# An antibody Fv against a DUF7455 domain-containing protein

The starting design is an antibody Fv, made of heavy (HC) and light (LC) variable domains, set against a DUF7455 domain-containing protein from Actinomycetes. All structures and binding effects here are computed predictions, not experimental findings.

Target sequence: MNSTLTPPPETVAPPAADERCDRCNAAGKLRITLVSGSELVFCGHHANKYAEDLVKITERFATEPDFSWRGADLMAN

Starting design: VH: QVQLVQSGAEVKKPGASVKVSCKASGYTNYLYAMHWVRQAPGQGLEWMGRIIDVLNEIKYAPRLQDRVTMTRDTSTSTVYMELSSLRSEDTAVYYCAREQRFIPPLLFYWGQGTTVTVSS VL: DVVMTQSPLSLPVTLGQPASISCKSSQSLEDSYGDNELNWFQQRPGQSPRRLIYEASSRASGVPDRFSGSGSGTDFTLKISRVEAEDVGVYYCMQDDQDPWTFGQGTRLEIK

Folding the sequences together gives this model.
């Protein structure tokens, strides 16, 4: 057993199969958690279109396995 | 429903400064920008700049950047626009406008306008 | 700065007839995701502006369906299928593709 005194890191799950983009009605590909704790879901189009803005407010994110979010690259650099 | 209420009309002399306030009331969503747009008498609209509160980001129109300052007071949900070194061509109605960008309803609300008159 | 040019600048229209307003930009407003960053605003006499259209063709919430936007690239059109008395006012196109945001000169719609 690793240390039990260290809290597990907070994680965010990928969008569920039936979750829709909060900007439009397409299938969700990205979920982000804001610094406030609120969550947003985006389709691939809006996730990448708004990536430069979204990275500035994203605390944590998760993508569907087959989706590459441009924001992940921006946050890494 | 979000409402934007601006401060009252101002009469100024050339060379003075003016500070216009814009207070948001009602519930707001996560992400918004507050813009300032002015309209000289009988003229069209001119974007002056914006403040994005959650990003702590301010952008000024290049034509005005040397004279305009935008600030916010988060405790009162109020943003301010200050224009210095006033000239007669700064006579206009000054609007604040709130833009909700990423989630429906995609709204663009305008305040009622603040008339600023610059005369000698 | 992106220059936005509207025509006509004055548009007298008979009640119940269609109206059309043109807006041209000095450069393409199509972003790299295929969206055209062009808005239409209405300003009724004595009132603040309100947004009618965003992304060239999407109607804002609460805007009647007699208003429609079209166009892409540098050429855009606002149409009113049947003009009503409440449509009197000044109409502005605006680009939000690049800072600074810029507006057209306005088109004054009047009932003749």

Residues are numbered sequentially along each chain, not by an antibody scheme. The HC covers a largely nonpolar surface that includes the target's strand residue Leu40 and helical residues Tyr50 and Ile57, while its third binding loop, CDR-H3, also reaches the target loop bearing Asp22 and Arg23. The LC gathers acidic side chains around target Lys49 and forms hydrogen bonds with target His45, Asn48 and Arg70.

## CDR-H3 and CDR-H2

Problem: True or false: the HC Ile103 to Asn variant would outperform the starting design in binding the target.

Solution: False, the two are predicted to tie. In CDR-H3, isoleucine rests against target Leu40, whereas asparagine only grazes Leu40 and Asp22. Packing also lapses between HC Pro104 and target Arg23, and between LC Asp35 and target Lys49. The contacts do not explain why these losses cost so little. Isoleucine stays.

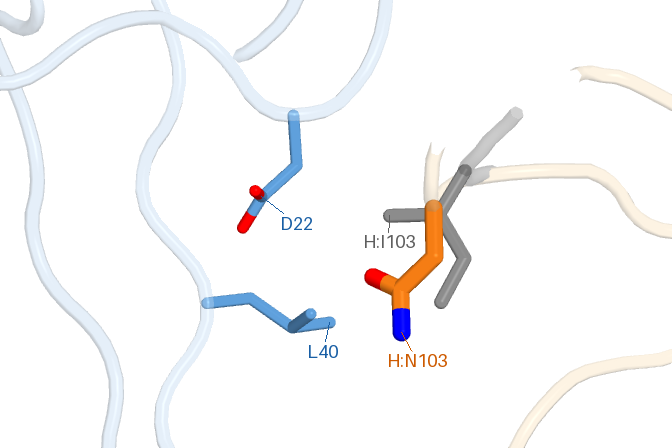
HC Ile103 to Asn, with the old side chain in gray, the new one in orange, and target Asp22 and Leu40 in blue. These views use one predicted model apiece and draw its polar contacts as dashes; only those that persist from model to model count as bonds in the text.

Problem: Could changing HC Pro104 to Ala weaken the interaction with the target?

Solution: Unlikely; it is predicted to strengthen it greatly. Proline lies against target Asp22 and Arg23, while alanine makes a hydrogen bond from its backbone to that of Asp22. Proline has no amide hydrogen to donate, so supplying one probably explains the gain. Elsewhere, HC Leu55 comes to rest on target Asp53, and HC Glu57 nears that residue's like charge. This variant becomes the running best.

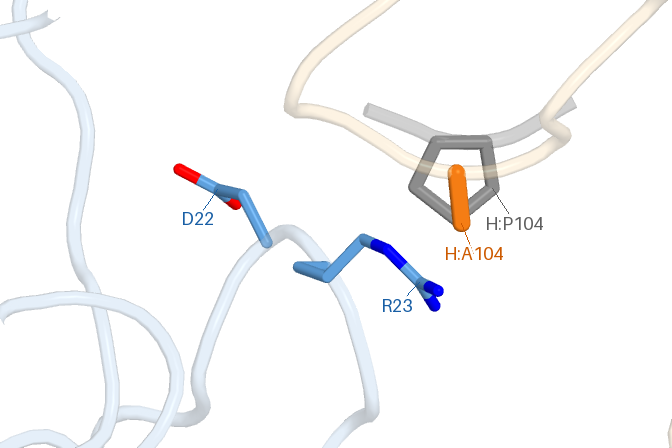
HC Pro104 to Ala, beside target Asp22 and Arg23.

Problem: True or false: changing HC Leu107 to Glu would cost the binder some of its binding.

Solution: False; predicted binding is retained. Neither side chain keeps up a contact with the target, which may be why this CDR-H3 position accepts a charge. The change is not kept.

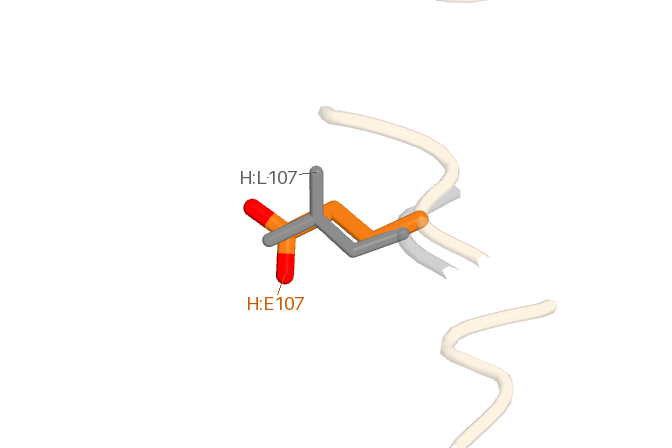
HC Leu107 to Glu, with no target residue near enough to draw.

Problem: Does the HC Leu55 to Tyr variant lose or gain affinity relative to the running best?

Solution: Neither gain nor loss is predicted. This CDR-H2 leucine leans on Asp53 and Lys56 in a helical stretch of the target. Tyrosine does the same and adds a hydrogen bond to Asp53, which may merely replace bonds to water. Leucine stays.

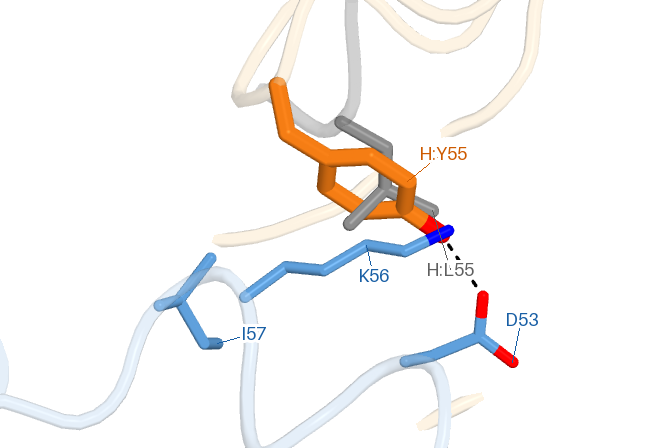
HC Leu55 to Tyr, with target Asp53, Lys56 and Ile57.

Problem: True or false: the HC Phe102 to Tyr variant would outperform the running best.

Solution: False, a tie is expected. Phenylalanine, in CDR-H3, nestles among target Phe42, Tyr50, Asp53 and Leu54. Tyrosine stays against Tyr50 and Asp53 and hydrogen-bonds to the latter, but gives up Phe42 and Leu54. The polar gain may offset the nonpolar loss, and phenylalanine remains.

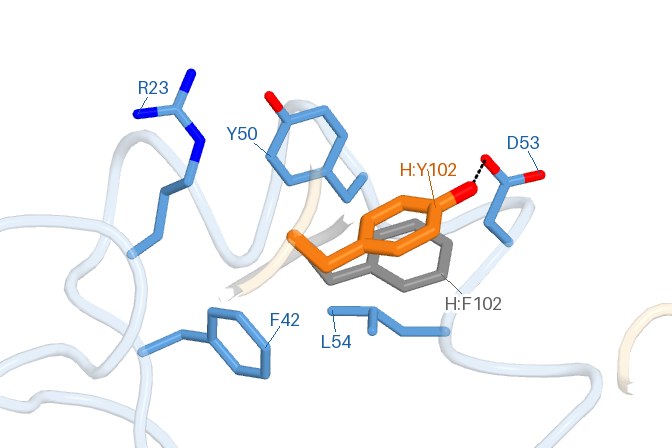
HC Phe102 to Tyr, among target Arg23, Phe42, Tyr50, Asp53 and Leu54.

## The LC surface and CDR-H1

Problem: Could changing LC Tyr54 to Arg weaken the interaction?

Solution: Unlikely; modelled binding stays similar. This framework tyrosine only brushes target Arg23, and arginine puts a second positive charge beside it. Neighbouring LC Glu55, which pairs with target Arg23, may soften the repulsion. Tyrosine stays.

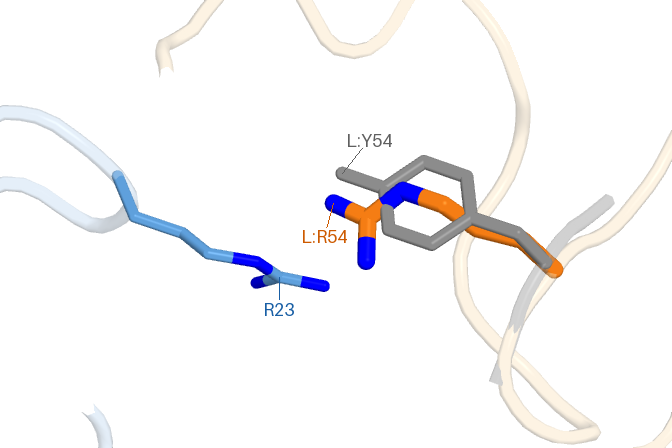
LC Tyr54 to Arg, next to target Arg23.

Problem: True or false: changing HC Leu31 to Gln would cost the binder some of its binding.

Solution: True, and the predicted loss is large. Leucine in CDR-H1 lightly touches target Leu40 and Ile57, while glutamine finds no lasting contact. The surroundings shift too: HC Tyr30 loses the hydrogen bond to target Ser36 that it has in the running best, and HC Leu55 and Glu57 draw away from target Asp53. New contacts, from HC Tyr30 and Phe102 to target Ile57 and from LC Asp35 to target His45, do not compensate. A polar amide probably suits this nonpolar patch poorly, and leucine is kept.

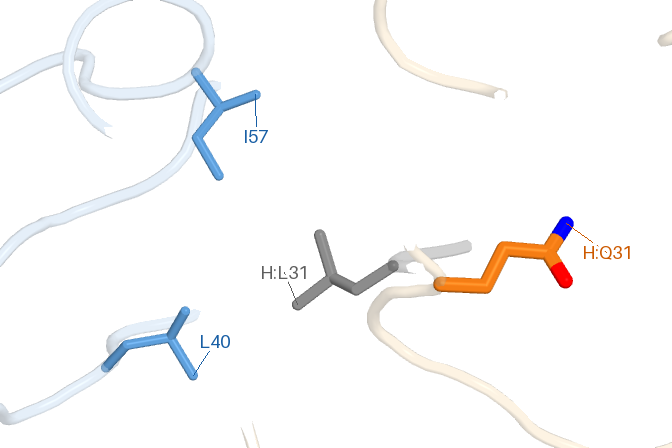
HC Leu31 to Gln, near target Leu40 and Ile57.

Problem: Does the LC Asp31 to Gln variant lose or gain affinity relative to the running best?

Solution: Neither, by prediction. The CDR-L1 aspartate forms a salt bridge with target Lys49, whereas glutamine simply lies against it. LC Tyr33 loses its hydrogen bond to the target's Asn48 backbone and settles against target Arg70. LC Asp35, Glu37 and Glu55 still pair with the lysine, perhaps making this bridge dispensable. Aspartate stays.

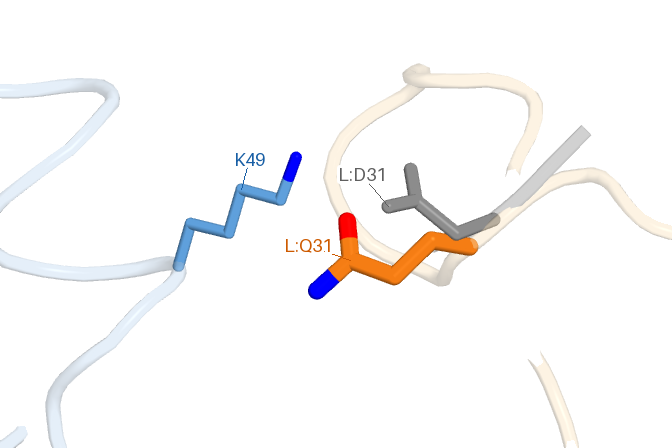
LC Asp31 to Gln, beside target Lys49.

Problem: True or false: the LC Tyr54 to Phe variant would outperform the running best.

Solution: False, it is predicted to underperform. Phenylalanine sits more fully against target Arg23 than tyrosine does, so the contacts do not account for the decline. Since arginine is tolerated, a polar group at the end of a long side chain may matter here. The change is dropped.

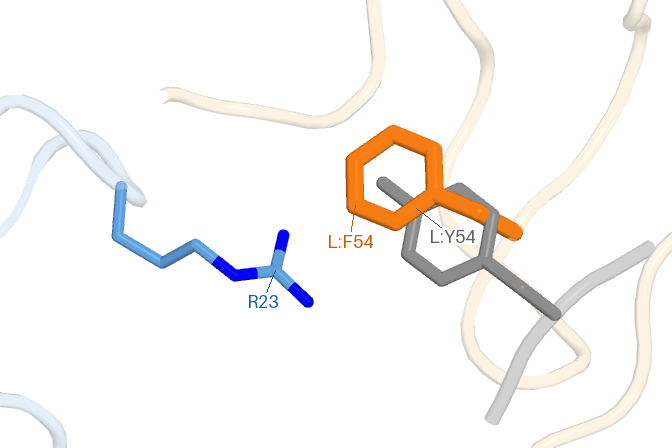
LC Tyr54 to Phe, with target Arg23.

## CDR-H3 at the target's helix and strand

Problem: Could changing HC Phe102 to Gln weaken the interaction?

Solution: Yes, it is predicted to weaken it severely. Phenylalanine fits among target Phe42, Tyr50, Asp53 and Leu54, but the glutamine variant cannot be placed reliably on the target, so its contacts are unknown. A flexible polar chain is presumably a poor substitute for a ring in this mostly hydrophobic site. Phenylalanine stays.

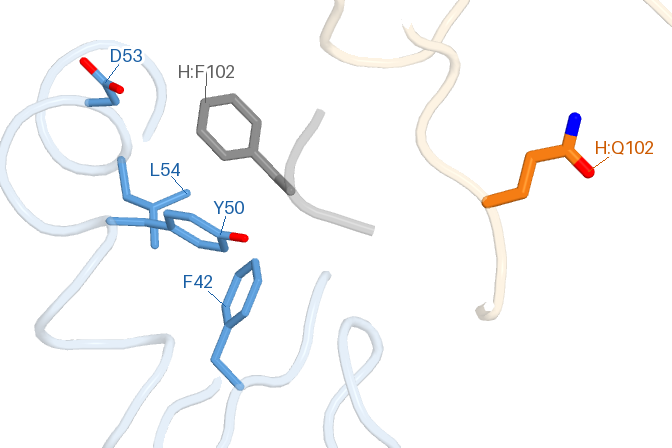
HC Phe102 to Gln, with the variant laid onto the earlier design's pose by target Phe42, Tyr50, Asp53 and Leu54.

Problem: True or false: changing HC Phe102 to Asn would cost the binder some of its binding.

Solution: True, much of the predicted binding is lost. Again the modelled placement is too uncertain to read contacts from. Asparagine is polar and shorter still than glutamine, so it probably cannot cover target Phe42, Tyr50 and Leu54 as the ring does. The running best stands.

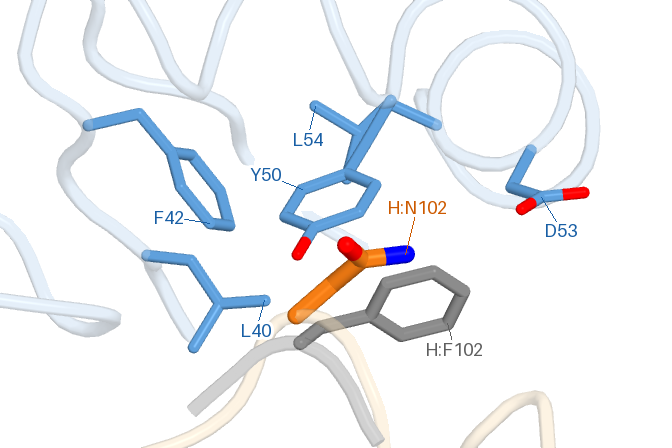
HC Phe102 to Asn, with target Leu40, Phe42, Tyr50, Asp53 and Leu54.

Problem: Does the HC Phe102 to Ala variant lose or gain affinity relative to the running best?

Solution: It loses a great deal of predicted affinity. The ring's contacts give way to a glancing touch on target Ile57. HC Leu55 and Glu57 move off target Asp53, while LC Tyr54 presses against target Arg23 and hydrogen-bonds to its backbone. Alanine adds no polar group, which suggests that the site needs bulk as well as nonpolar character. The change is not kept.

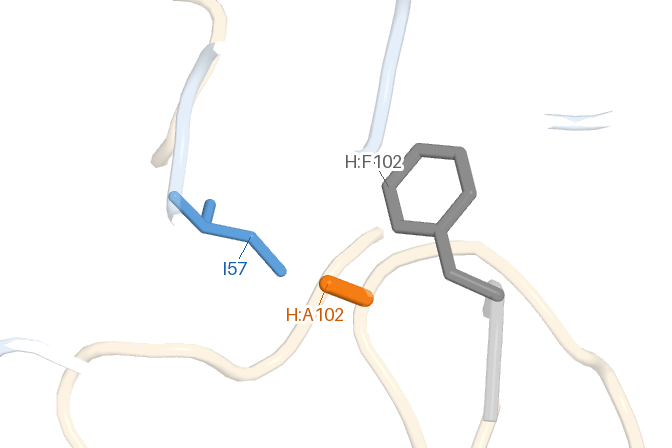
HC Phe102 to Ala, with the old binder laid onto the new pose near target Ile57.

## Around target Arg23 and Asp53

Problem: True or false: the LC Tyr54 to His variant would outperform the running best.

Solution: False, it is expected to underperform. Both rings only skim target Arg23, although HC Tyr30 loses its hydrogen bond to target Ser36 in the variant. The local contacts offer little explanation. Histidine is polar but shorter than tyrosine or arginine, which fits the tentative idea that reach and polarity both count. Tyrosine remains.

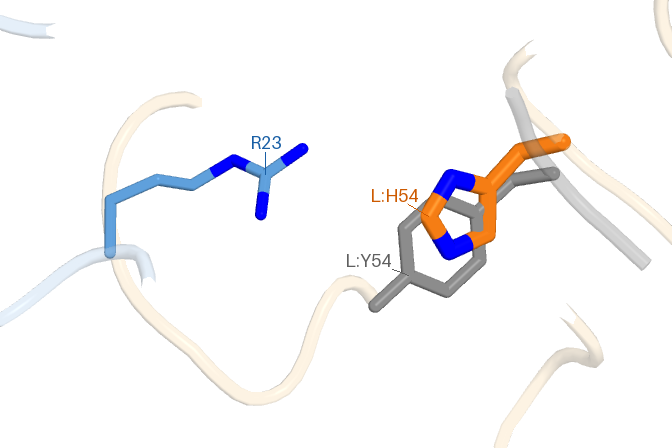
LC Tyr54 to His, near target Arg23.

Problem: Could changing HC Arg101 to Leu weaken the interaction?

Solution: Unlikely; it is predicted to strengthen it. The CDR-H3 arginine forms a salt bridge with target Asp53, and leucine holds no persistent target contact. However, adjacent HC Phe102 now reaches target Ile57, and HC Glu57 no longer sits close to the like charge of target Asp53. Better seating of the ring may outweigh the bridge, whose partners must shed water to pair. This variant, which also carries HC Ala104, becomes the running best.

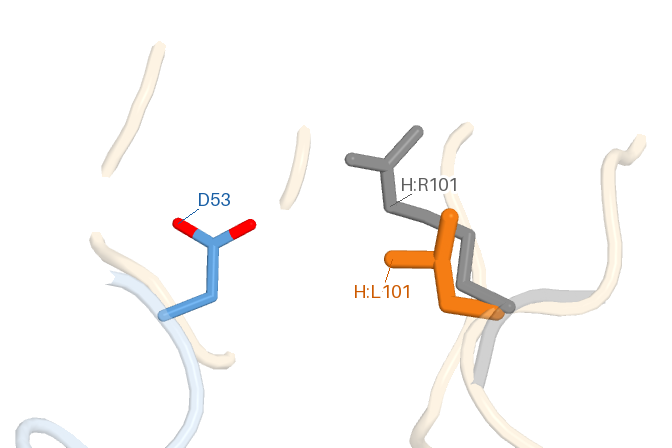
HC Arg101 to Leu, with target Asp53.

## CDR-H1 and CDR-H3

Problem: True or false: changing HC Tyr30 to Asn would cost the binder some of its binding.

Solution: False; binding is expected to hold. Tyrosine hydrogen-bonds to Ser36 in a target loop, whereas asparagine has no stable partner on the target. HC Glu57 also returns to the vicinity of target Asp53. Neither that hydrogen bond nor that charge proximity seems decisive. Tyrosine stays.

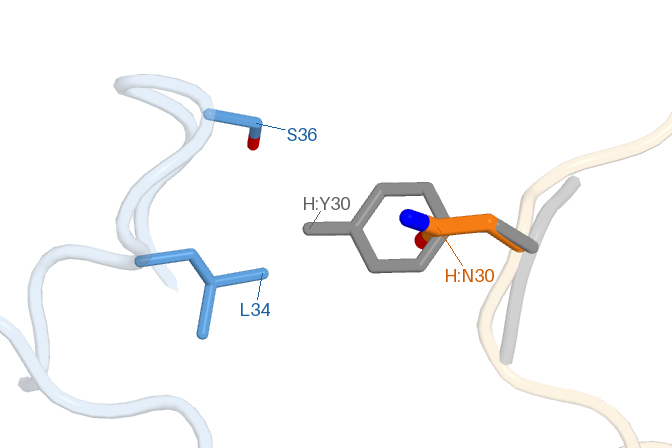
HC Tyr30 to Asn, beside target Leu34 and Ser36.

Problem: Does the HC Leu31 to Val variant lose or gain affinity relative to the running best?

Solution: It loses predicted affinity. Valine is nonpolar but shorter, and leucine's light contact with target Leu40 and Ile57 disappears. Together with the glutamine variant, this suggests that the position needs both length and hydrophobicity. Leucine is kept.

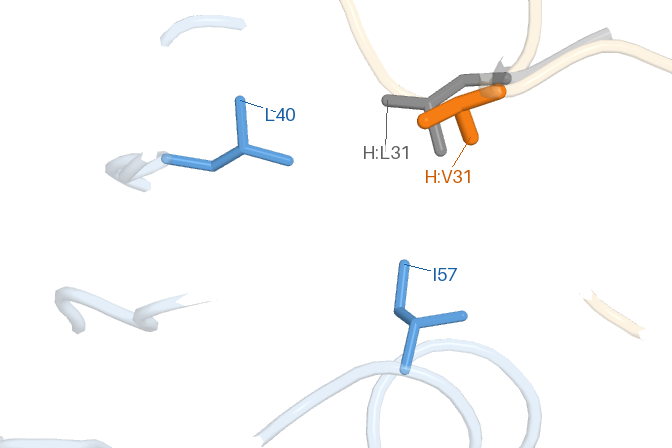
HC Leu31 to Val, with target Leu40 and Ile57.

Problem: True or false: the HC Ala104 to Glu variant would outperform the running best.

Solution: False, the two are computed to tie. Both residues make the backbone hydrogen bond with target Asp22 and lie against target Arg23. Glutamate adds a salt bridge to that arginine without evident benefit, supporting the inference that the backbone matters most here. Alanine stays.

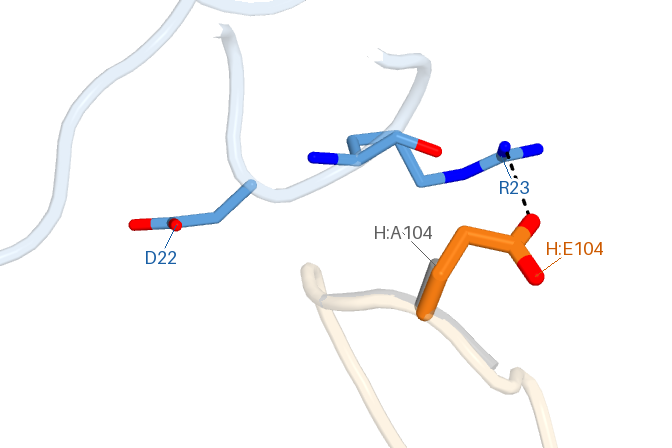
HC Ala104 to Glu, next to target Asp22 and Arg23.

Problem: Could changing HC Phe102 to Ile weaken the interaction?

Solution: Yes, weaker binding is predicted. Isoleucine keeps contact with target Phe42, Tyr50 and Leu54 but misses Asp53 and Ile57. HC Leu31 closes in on target Ile57, and HC Tyr30 trades its hydrogen bond with target Ser36 for contact with target Leu34. A branched aliphatic chain seems to fill only part of the space that a flat ring covers. Phenylalanine remains.

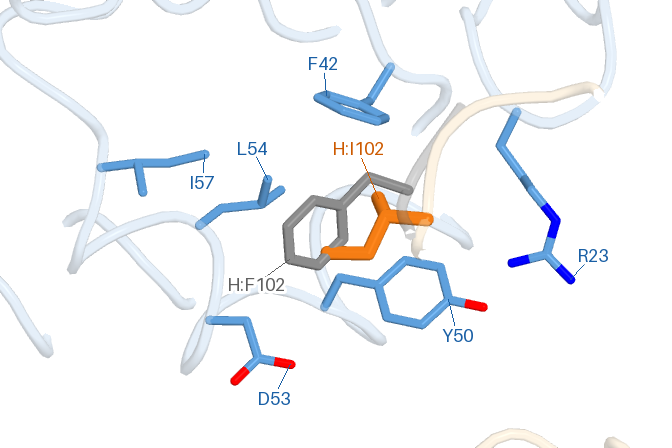
HC Phe102 to Ile, among target Arg23, Phe42, Tyr50, Asp53, Leu54 and Ile57.

## The whole interface

The best design overall carries HC Pro104 to Ala and HC Arg101 to Leu. It is predicted to bind far better than the starting design, and its interface is modelled with confidence.

Final design: VH: QVQLVQSGAEVKKPGASVKVSCKASGYTNYLYAMHWVRQAPGQGLEWMGRIIDVLNEIKYAPRLQDRVTMTRDTSTSTVYMELSSLRSEDTAVYYCAREQLFIAPLLFYWGQGTTVTVSS VL: DVVMTQSPLSLPVTLGQPASISCKSSQSLEDSYGDNELNWFQQRPGQSPRRLIYEASSRASGVPDRFSGSGSGTDFTLKISRVEAEDVGVYYCMQDDQDPWTFGQGTRLEIK

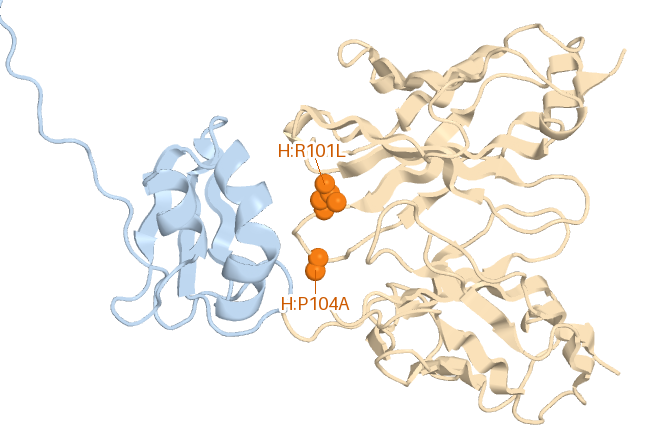
The final complex, with the target in pale blue, the binder in pale orange, and the changed side chains, HC Leu101 and Ala104, as orange spheres.

The predictions favor an aromatic ring at HC position 102, set against target Phe42, Tyr50, Asp53, Leu54 and Ile57. Phenylalanine and tyrosine serve about equally, isoleucine less well, and alanine or an amide far less well. Beside it, they prefer leucine to arginine at HC position 101. At HC position 104 they favor a backbone that can donate a hydrogen bond to target Asp22, which argues against proline.

Light contacts also deserve care. The predictions favor leucine over valine or glutamine at HC position 31, near target Leu40 and Ile57, and tyrosine or arginine over phenylalanine or histidine at LC position 54. The best design keeps an acidic LC surface around target Lys49 and Arg23, although the charge on LC Asp31 appears expendable. HC positions 30, 55, 103 and 107 tolerate the replacements tried. Added side-chain hydrogen bonds and salt bridges bring no clear predicted gain, so they are a poor reason to give up well-fitted nonpolar bulk or the backbone pairing.